The target is acetolactate synthase from Edaphobacter, possibly a single domain of it.

Target sequence: MVWTYRITAVARPRLVMRLAQVYDQHLLEIDRMSIVRERDVTAVRIEVQCDEYLAHRIHAKLYRLTDIAHVELSNAQEGIVSEGDIPSPNAPSQFDPMTPQP

Starting minibinder sequence: MSEEEEELSLIEELLDLLQDSDDFFKDILRILLEEAKENPEKGYEDYFRKMEKFKIKVLKKAPPEVREIIREDFEEDMEILEEIYEKIAGQ

Predicted complex (target, then binder):
Amino acid sequence: MVWTYRITAVARPRLVMRLAQVYDQHLLEIDRMSIVRERDVTAVRIEVQCDEYLAHRIHAKLYRLTDIAHVELSNAQEGIVSEGDIPSPNAPSQFDPMTPQP
Amino acid sequence: MSEEEEELSLIEELLDLLQDSDDFFKDILRILLEEAKENPEKGYEDYFRKMEKFKIKVLKKAPPEVREIIREDFEEDMEILEEIYEKIAGQ
């Protein structure tokens, strides 16, 4: 699954390095990263591929960074419905038996 | 293989994760490297207290949907730190 992190932080020189390090420590490659700096605030968007458990753990770990004010986590199927990605009324492992269930 | 190599690897991993707060990481490192050997009981109380304060600060800014995960994350960190602490203080 593809996850998107929208991060709002205080602008500091080491912010981007610290963000990348969080993902690297979990052996995740960043597929996309964009950075917009406005005055004292930096907005960072990061896209990675991982399972849901790891995505939420990283979400929580990002709040441990001193300069982070807000982190919004979403996945590729957010607000979008496809037949392959639809949450089933019958929740267990409906589409990907190789992906660990929660 | 050497226990010392495993301890260094664990310490390096934790240092990377804990470097994100002001002087907090320096205090944890000092406790692990200095106080734990000289006064194990006081060192344990000091690191525990600092970890709890840090956890409370993080929970205050985090939204409700990730707070339980944050608690679990800190419990995992505490387990690693306790293993390191016991090795340093018990030796």

All structures and effects on binding described here are computed predictions, not measurements.

## Asp16, Asp20 and Asp77

How does a binder with proline in place of Asp16, glutamine in place of Asp20 and asparagine in place of Asp77 rank against the starting design?

Lower in predicted binding, so the start remains the reference, the best design so far, on which each variant is built. Asp77, in helix 4, forms a salt bridge with target Arg64 that neutral asparagine cannot keep. The other two have no steady contacts, though proline may disturb helix 1. The variant cannot be placed reliably on the target, leaving the cause uncertain.

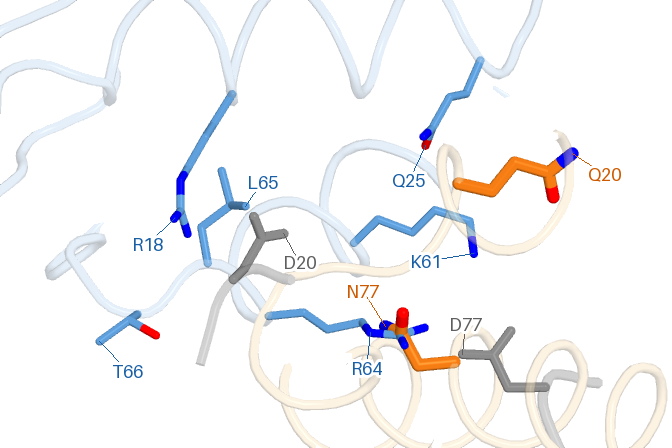
Gln20 and Asn77 on the reference pose near target Arg64, with old side chains gray, new ones orange and target residues blue. The close-ups each come from a single predicted structure, whose polar contacts are dashed; the text counts only contacts that most of the models share.

## Leu18, Pro63 and Asp73

Do tryptophan in place of Leu18, leucine in place of Pro63 and glutamate in place of Asp73 make the association less stable?

Yes, predicted stability falls, and no dependable pose emerges. Leu18 has no steady contact, but the loop residue Pro63 rests against target Tyr63, and Asp73 pairs with the target's Arg57 and Lys61. Glutamate keeps the charge, although its extra length may fit poorly.

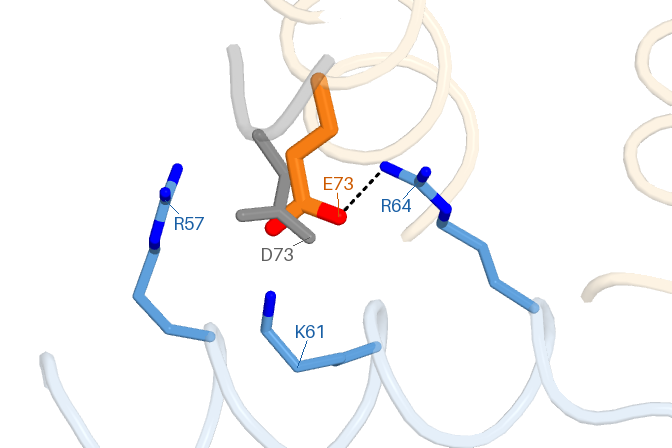
Glutamate in place of Asp73, beside target Arg57, Lys61 and Arg64.

## Asp20, Phe54 and Phe74

Which way do lysine in place of Asp20, valine in place of Phe54 and glutamate in place of Phe74 move binding?

Downward, in the prediction. Phe74 in helix 4 lies against target Arg64, which Phe54 in helix 3 just grazes. Removing both rings may leave that arginine unsupported, but the new arrangement is unresolved.

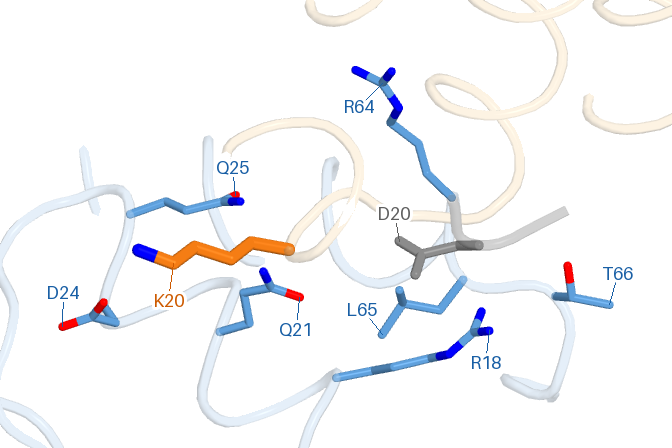
Lysine in place of Asp20, overlaid on the reference pose near target Arg18, Gln25 and Arg64.

## Asp20, Lys61 and Asp77

Would glutamate in place of Asp20, alanine in place of Lys61 and glutamine in place of Asp77 tighten or loosen the binder's grip?

Loosen it greatly, as modelled, with no reliable placement. The binder's Lys61, in helix 3, hydrogen-bonds to the backbone of target Tyr63, Leu65 and Ile68. Its amino group suits backbone carbonyl oxygens, and alanine offers no substitute. Glutamine also gives up the charge facing target Arg64.

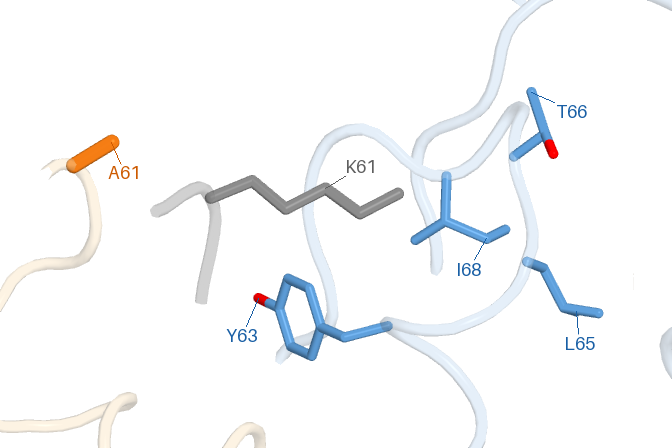
Alanine in place of binder Lys61, on the reference pose beside target Tyr63, Leu65 and Ile68.

## Asp16, Leu17 and Val58

Are glutamate in place of Asp16, isoleucine in place of Leu17 and threonine in place of Val58 harmful or helpful?

Apparently neither: predicted binding is about level, and the reference stays. The two helix 1 positions still make no steady contact. Threonine, shaped much like valine, keeps the packing against target Tyr63 and Arg64. The pose shifts, bringing binder Asp73 against that arginine too.

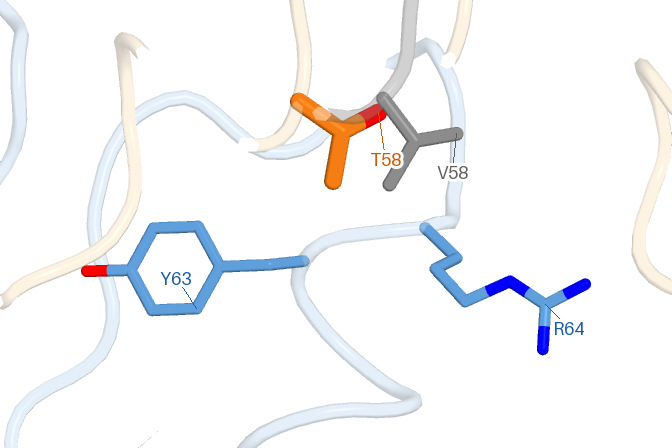
Threonine in place of Val58, with target Tyr63 and Arg64.

## Lys61, Ala62 and Val66

Are phenylalanine in place of Lys61, glycine in place of Ala62 and isoleucine in place of Val66 likely to make the binder stickier?

No, it is predicted to be far less sticky, and its pose is uncertain. Phenylalanine cannot supply lysine's hydrogen bonds. Glycine also removes the methyl group touching target Tyr63, while isoleucine adds bulk where Val66 meets target His59, so the blame may be shared.

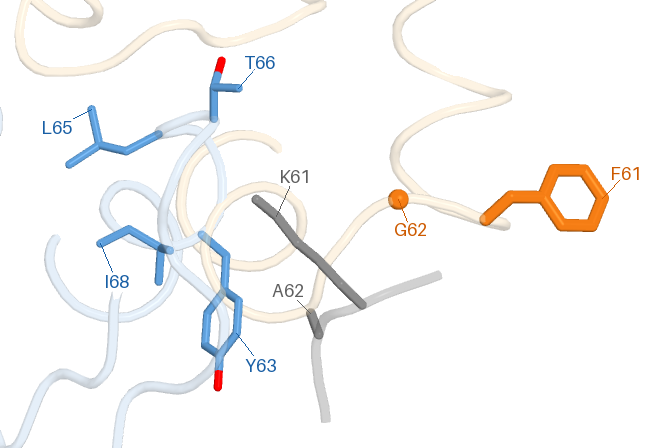
Binder Phe61 and Gly62 on the reference pose, near target Tyr63, Leu65 and Ile68.

## Asp16, Asp20 and Ile69

Where does a variant with glutamate in place of Asp16, leucine in place of Asp20 and threonine in place of Ile69 rank?

About level with the reference in computed binding, and it is not kept. Glu16 brushes target Gln21 and Gln25, and Leu20 brushes target Arg64. In helix 4, the smaller Thr69 loses target His56 but retains Arg57 and Ala60, suggesting some tolerance here.

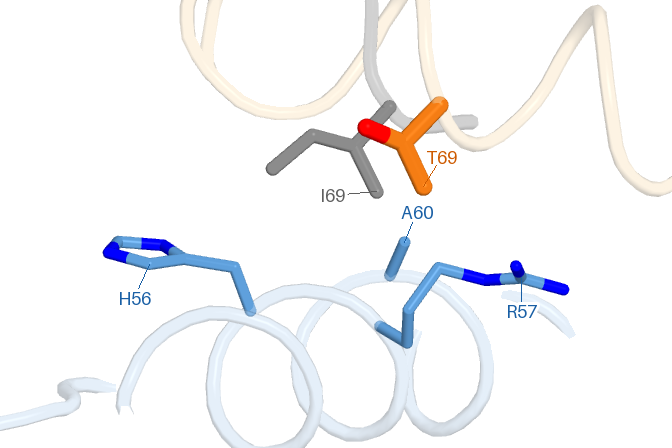
Threonine in place of Ile69, with target His56, Arg57 and Ala60.

## Lys61, Glu76 and Asp77

Do tyrosine in place of binder Lys61, leucine in place of Glu76 and leucine in place of Asp77 destabilize the association?

Yes, it is expected to be much less stable. Leucines cannot reproduce the salt bridges from Glu76 to target Arg57 and from Asp77 to target Arg64, and tyrosine probably cannot match lysine's backbone bonds. No trustworthy pose shows which loss matters most.

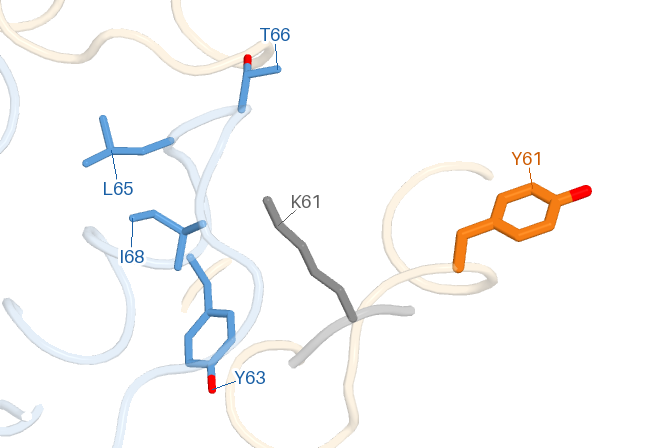
Tyrosine in place of binder Lys61, on the reference pose near target Tyr63, Leu65 and Ile68.

## Asp22, Phe54 and Asp77

In what direction do asparagine in place of Asp22, glutamate in place of Phe54 and proline in place of Asp77 move binding?

Sharply downward, by prediction, with no settled pose. Asp22 has no steady contact to lose. Proline, however, removes a charged partner of target Arg64 and may kink helix 4, while losing Phe54 could weaken the binder's own packing.

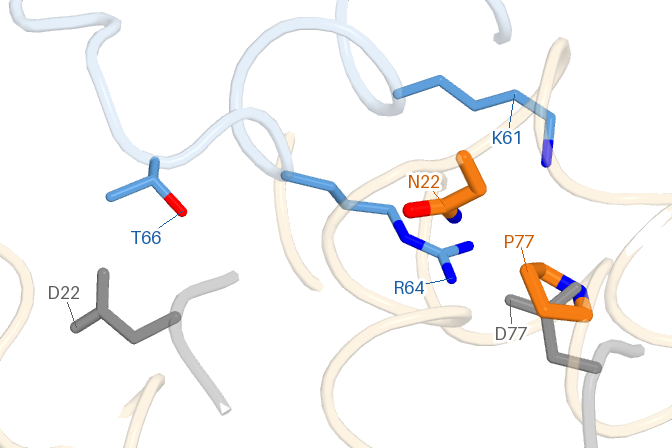
Binder Asn22 and Pro77 on the reference pose, with target Lys61, Arg64 and Thr66.

## Phe24, Phe25 and Phe54

Would glutamate in place of Phe24, leucine in place of Phe25 and tryptophan in place of Phe54 tighten or loosen the grip?

Tighten it greatly, as modelled, and this variant becomes the reference. Where Phe54 only grazes target Arg64, Trp54 lies against it and hydrogen-bonds to its backbone, using a ring NH that phenylalanine lacks. In helix 2, Glu24 and Leu25 gain light contacts with target Thr66 and Arg64, respectively. Tryptophan is a plausible contributor, but no variant isolates it.

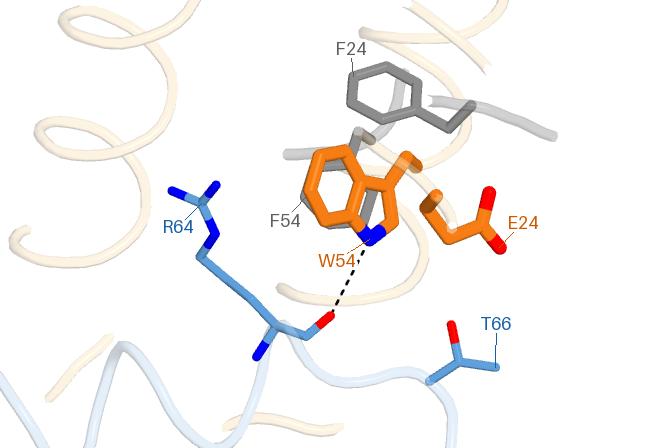
Tryptophan in place of Phe54 and glutamate in place of Phe24, with target Arg64 and Thr66.

## Ser21, Lys61 and Asp77

Do arginine in place of Ser21, tyrosine in place of Lys61 and tryptophan in place of Asp77 harm or help the binder?

They appear very harmful to predicted binding, and the placement becomes unreliable. In the new reference, Ser21 hydrogen-bonds to target Gln21, where arginine may be too large. The lysine that bonds to the target backbone and an acid paired with target Arg64 also disappear.

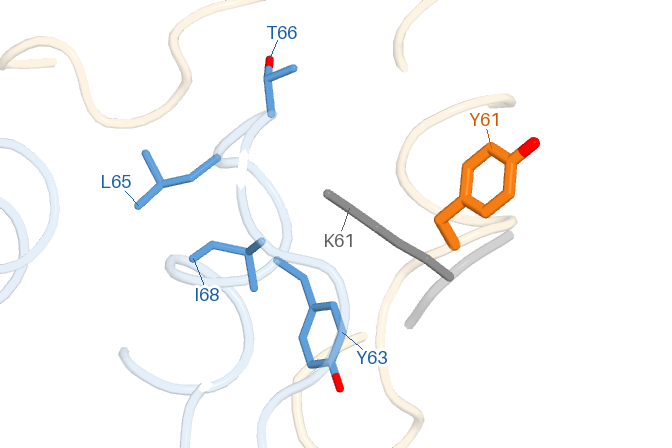
Binder Tyr61 overlaid on the reference pose, beside target Tyr63, Leu65 and Ile68.

## Leu8, Gln19 and Glu65

Are glutamate in place of Leu8, glycine in place of Gln19 and lysine in place of Glu65 likely to make the binder stickier?

Yes, it is predicted to be stickier, and all three changes enter the reference. Positions 8 and 65 have no steady contact before or after, and Gly19 only skims target Gln25, against which glutamine had packed. Binder Asp20 gains a salt bridge with target Lys61, perhaps because glycine lets the loop adjust. Binder Val66 trades target Ala60 for Tyr63.

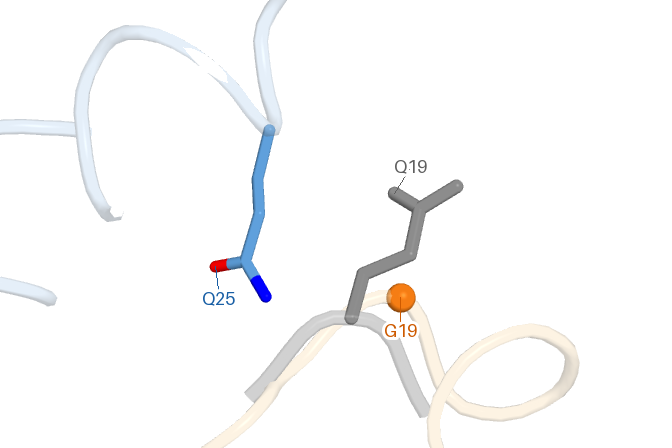
Glycine in place of Gln19, near target Gln25.

## Asp22, Lys53 and Lys57

How does a variant with proline in place of Asp22, glutamine in place of Lys53 and methionine in place of Lys57 rank?

Far below the reference in predicted binding. Asp22 by now forms a salt bridge with target Arg64, whereas proline rests on target Leu65 and Thr66. The other two positions make no steady contact. As the pose shifts, binder Asp20 and Glu24 lose their bonds to target Arg64 and Thr66, and new salt bridges elsewhere apparently fail to compensate.

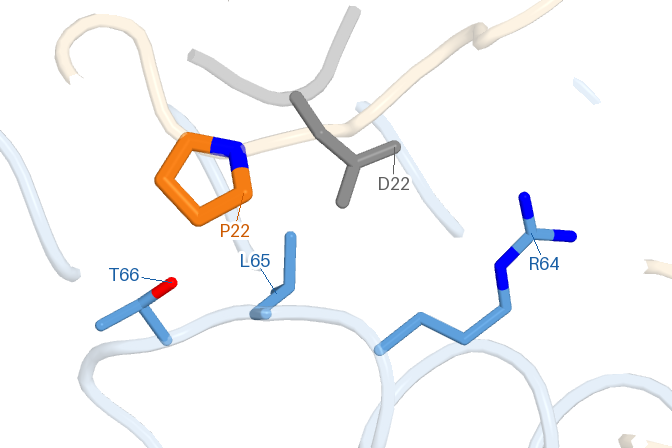
Proline in place of Asp22 near target Arg64, Leu65 and Thr66, with the old binder laid onto the new pose.

## Asp23, Ile28 and Glu75

Do proline in place of Asp23, lysine in place of Ile28 and arginine in place of Glu75 make the association less stable?

Yes, computed stability drops steeply. Proline removes Asp23's salt bridge with target Arg18, the pose shifts, and binder Asp20 and Asp22 lose their bridges too. Positions 28 and 75 have no steady target contact, though their new charges could disturb the fold.

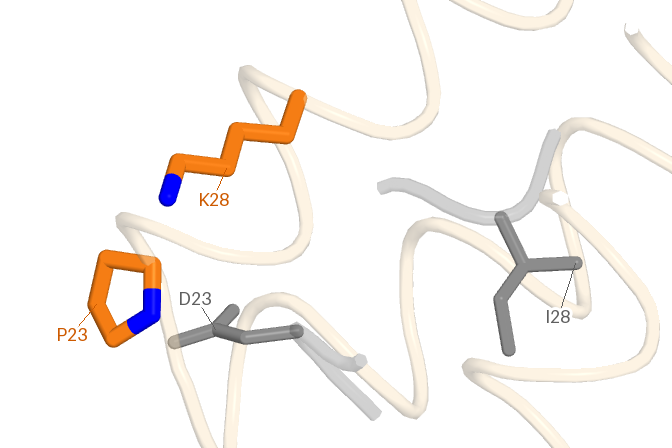
Binder Pro23 and Lys28, with the old binder laid onto the new pose and no target residue near enough to draw.

## Ile31, Tyr47 and Val58

Which way do lysine in place of Ile31, methionine in place of Tyr47 and threonine in place of Val58 move binding?

Downward, as predicted. Thr58 again keeps its contacts with target Tyr63 and Arg64, but binder Asp22 loses its bridge to that arginine. Since threonine is tolerated in an earlier variant, the other changes, neither in steady contact with the target, may act through the binder's fold.

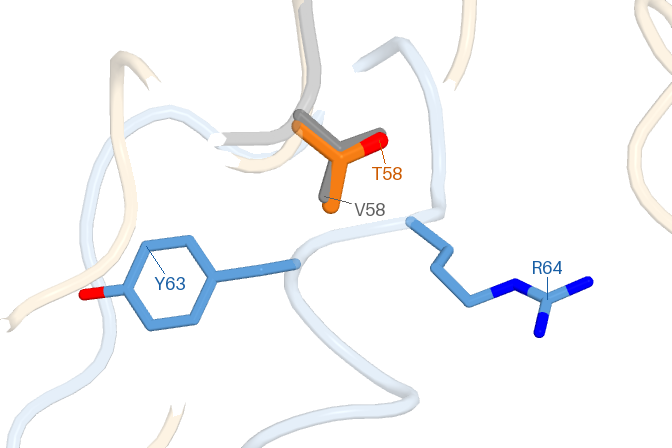
Threonine in place of Val58, beside target Tyr63 and Arg64.

## Ile70, Ile80 and Gly90

Would valine in place of Ile70, alanine in place of Ile80 and alanine in place of Gly90 tighten or loosen the grip?

Loosen it greatly, in the model. Val70 still meets target Ala60, and the other positions lack steady contacts. Yet the pose shifts, costing binder Lys61 its bonds to target Tyr63 and Leu65, and binder Glu24 its bond to target Thr66. Smaller side chains may alter how helix 4 sits.

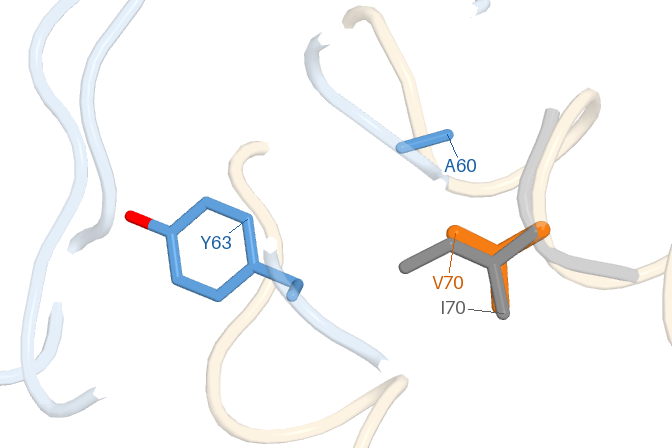
Valine in place of Ile70, with target Ala60 and Tyr63.

## What the target favors

The best design has glutamate in place of Leu8 and Phe24, glycine in place of Gln19, leucine in place of Phe25, tryptophan in place of Phe54 and lysine in place of Glu65. Its interface is confidently modelled, and its predicted binding is far better than the start's.

Final sequence: MSEEEEEESLIEELLDLLGDSDDELKDILRILLEEAKENPEKGYEDYFRKMEKWKIKVLKKAPPKVREIIREDFEEDMEILEEIYEKIAGQ

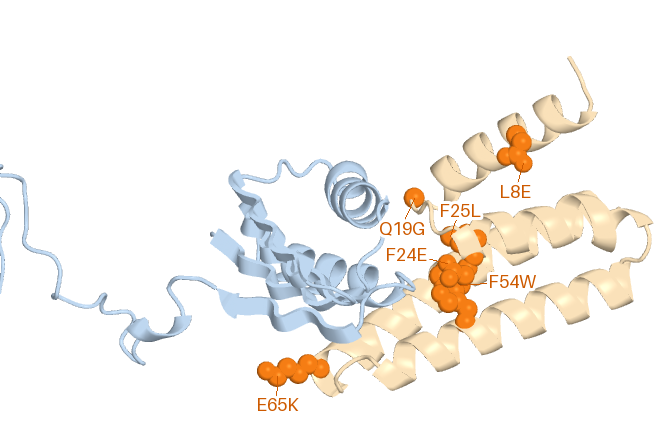
The final complex, with the target pale blue, the binder pale orange and changed side chains as orange spheres.

The predictions favor acidic binder residues facing a basic target surface: Asp20, Asp22 and Asp23 on one side, and Asp73, Glu76 and Asp77 on helix 4, together engaging the target's Arg18, Arg57, Lys61 and Arg64. Binder Ser21 and Glu24 add hydrogen bonds, while lysine at 61 and tryptophan at 54 donate bonds to the target backbone. The binder's nonpolar Val58, Ala62, Pro63, Val66, Ile69, Ile70 and Phe74 cover the target helix from His56 to Arg64, with threonine apparently tolerable at 58 or 69.

Because changes come in groups, individual effects remain inferences. Still, the predictions argue against replacing binder Lys61 or Asp77, swapping salt-bridging acids for proline, and shrinking or charging hydrophobic residues that may support the fold.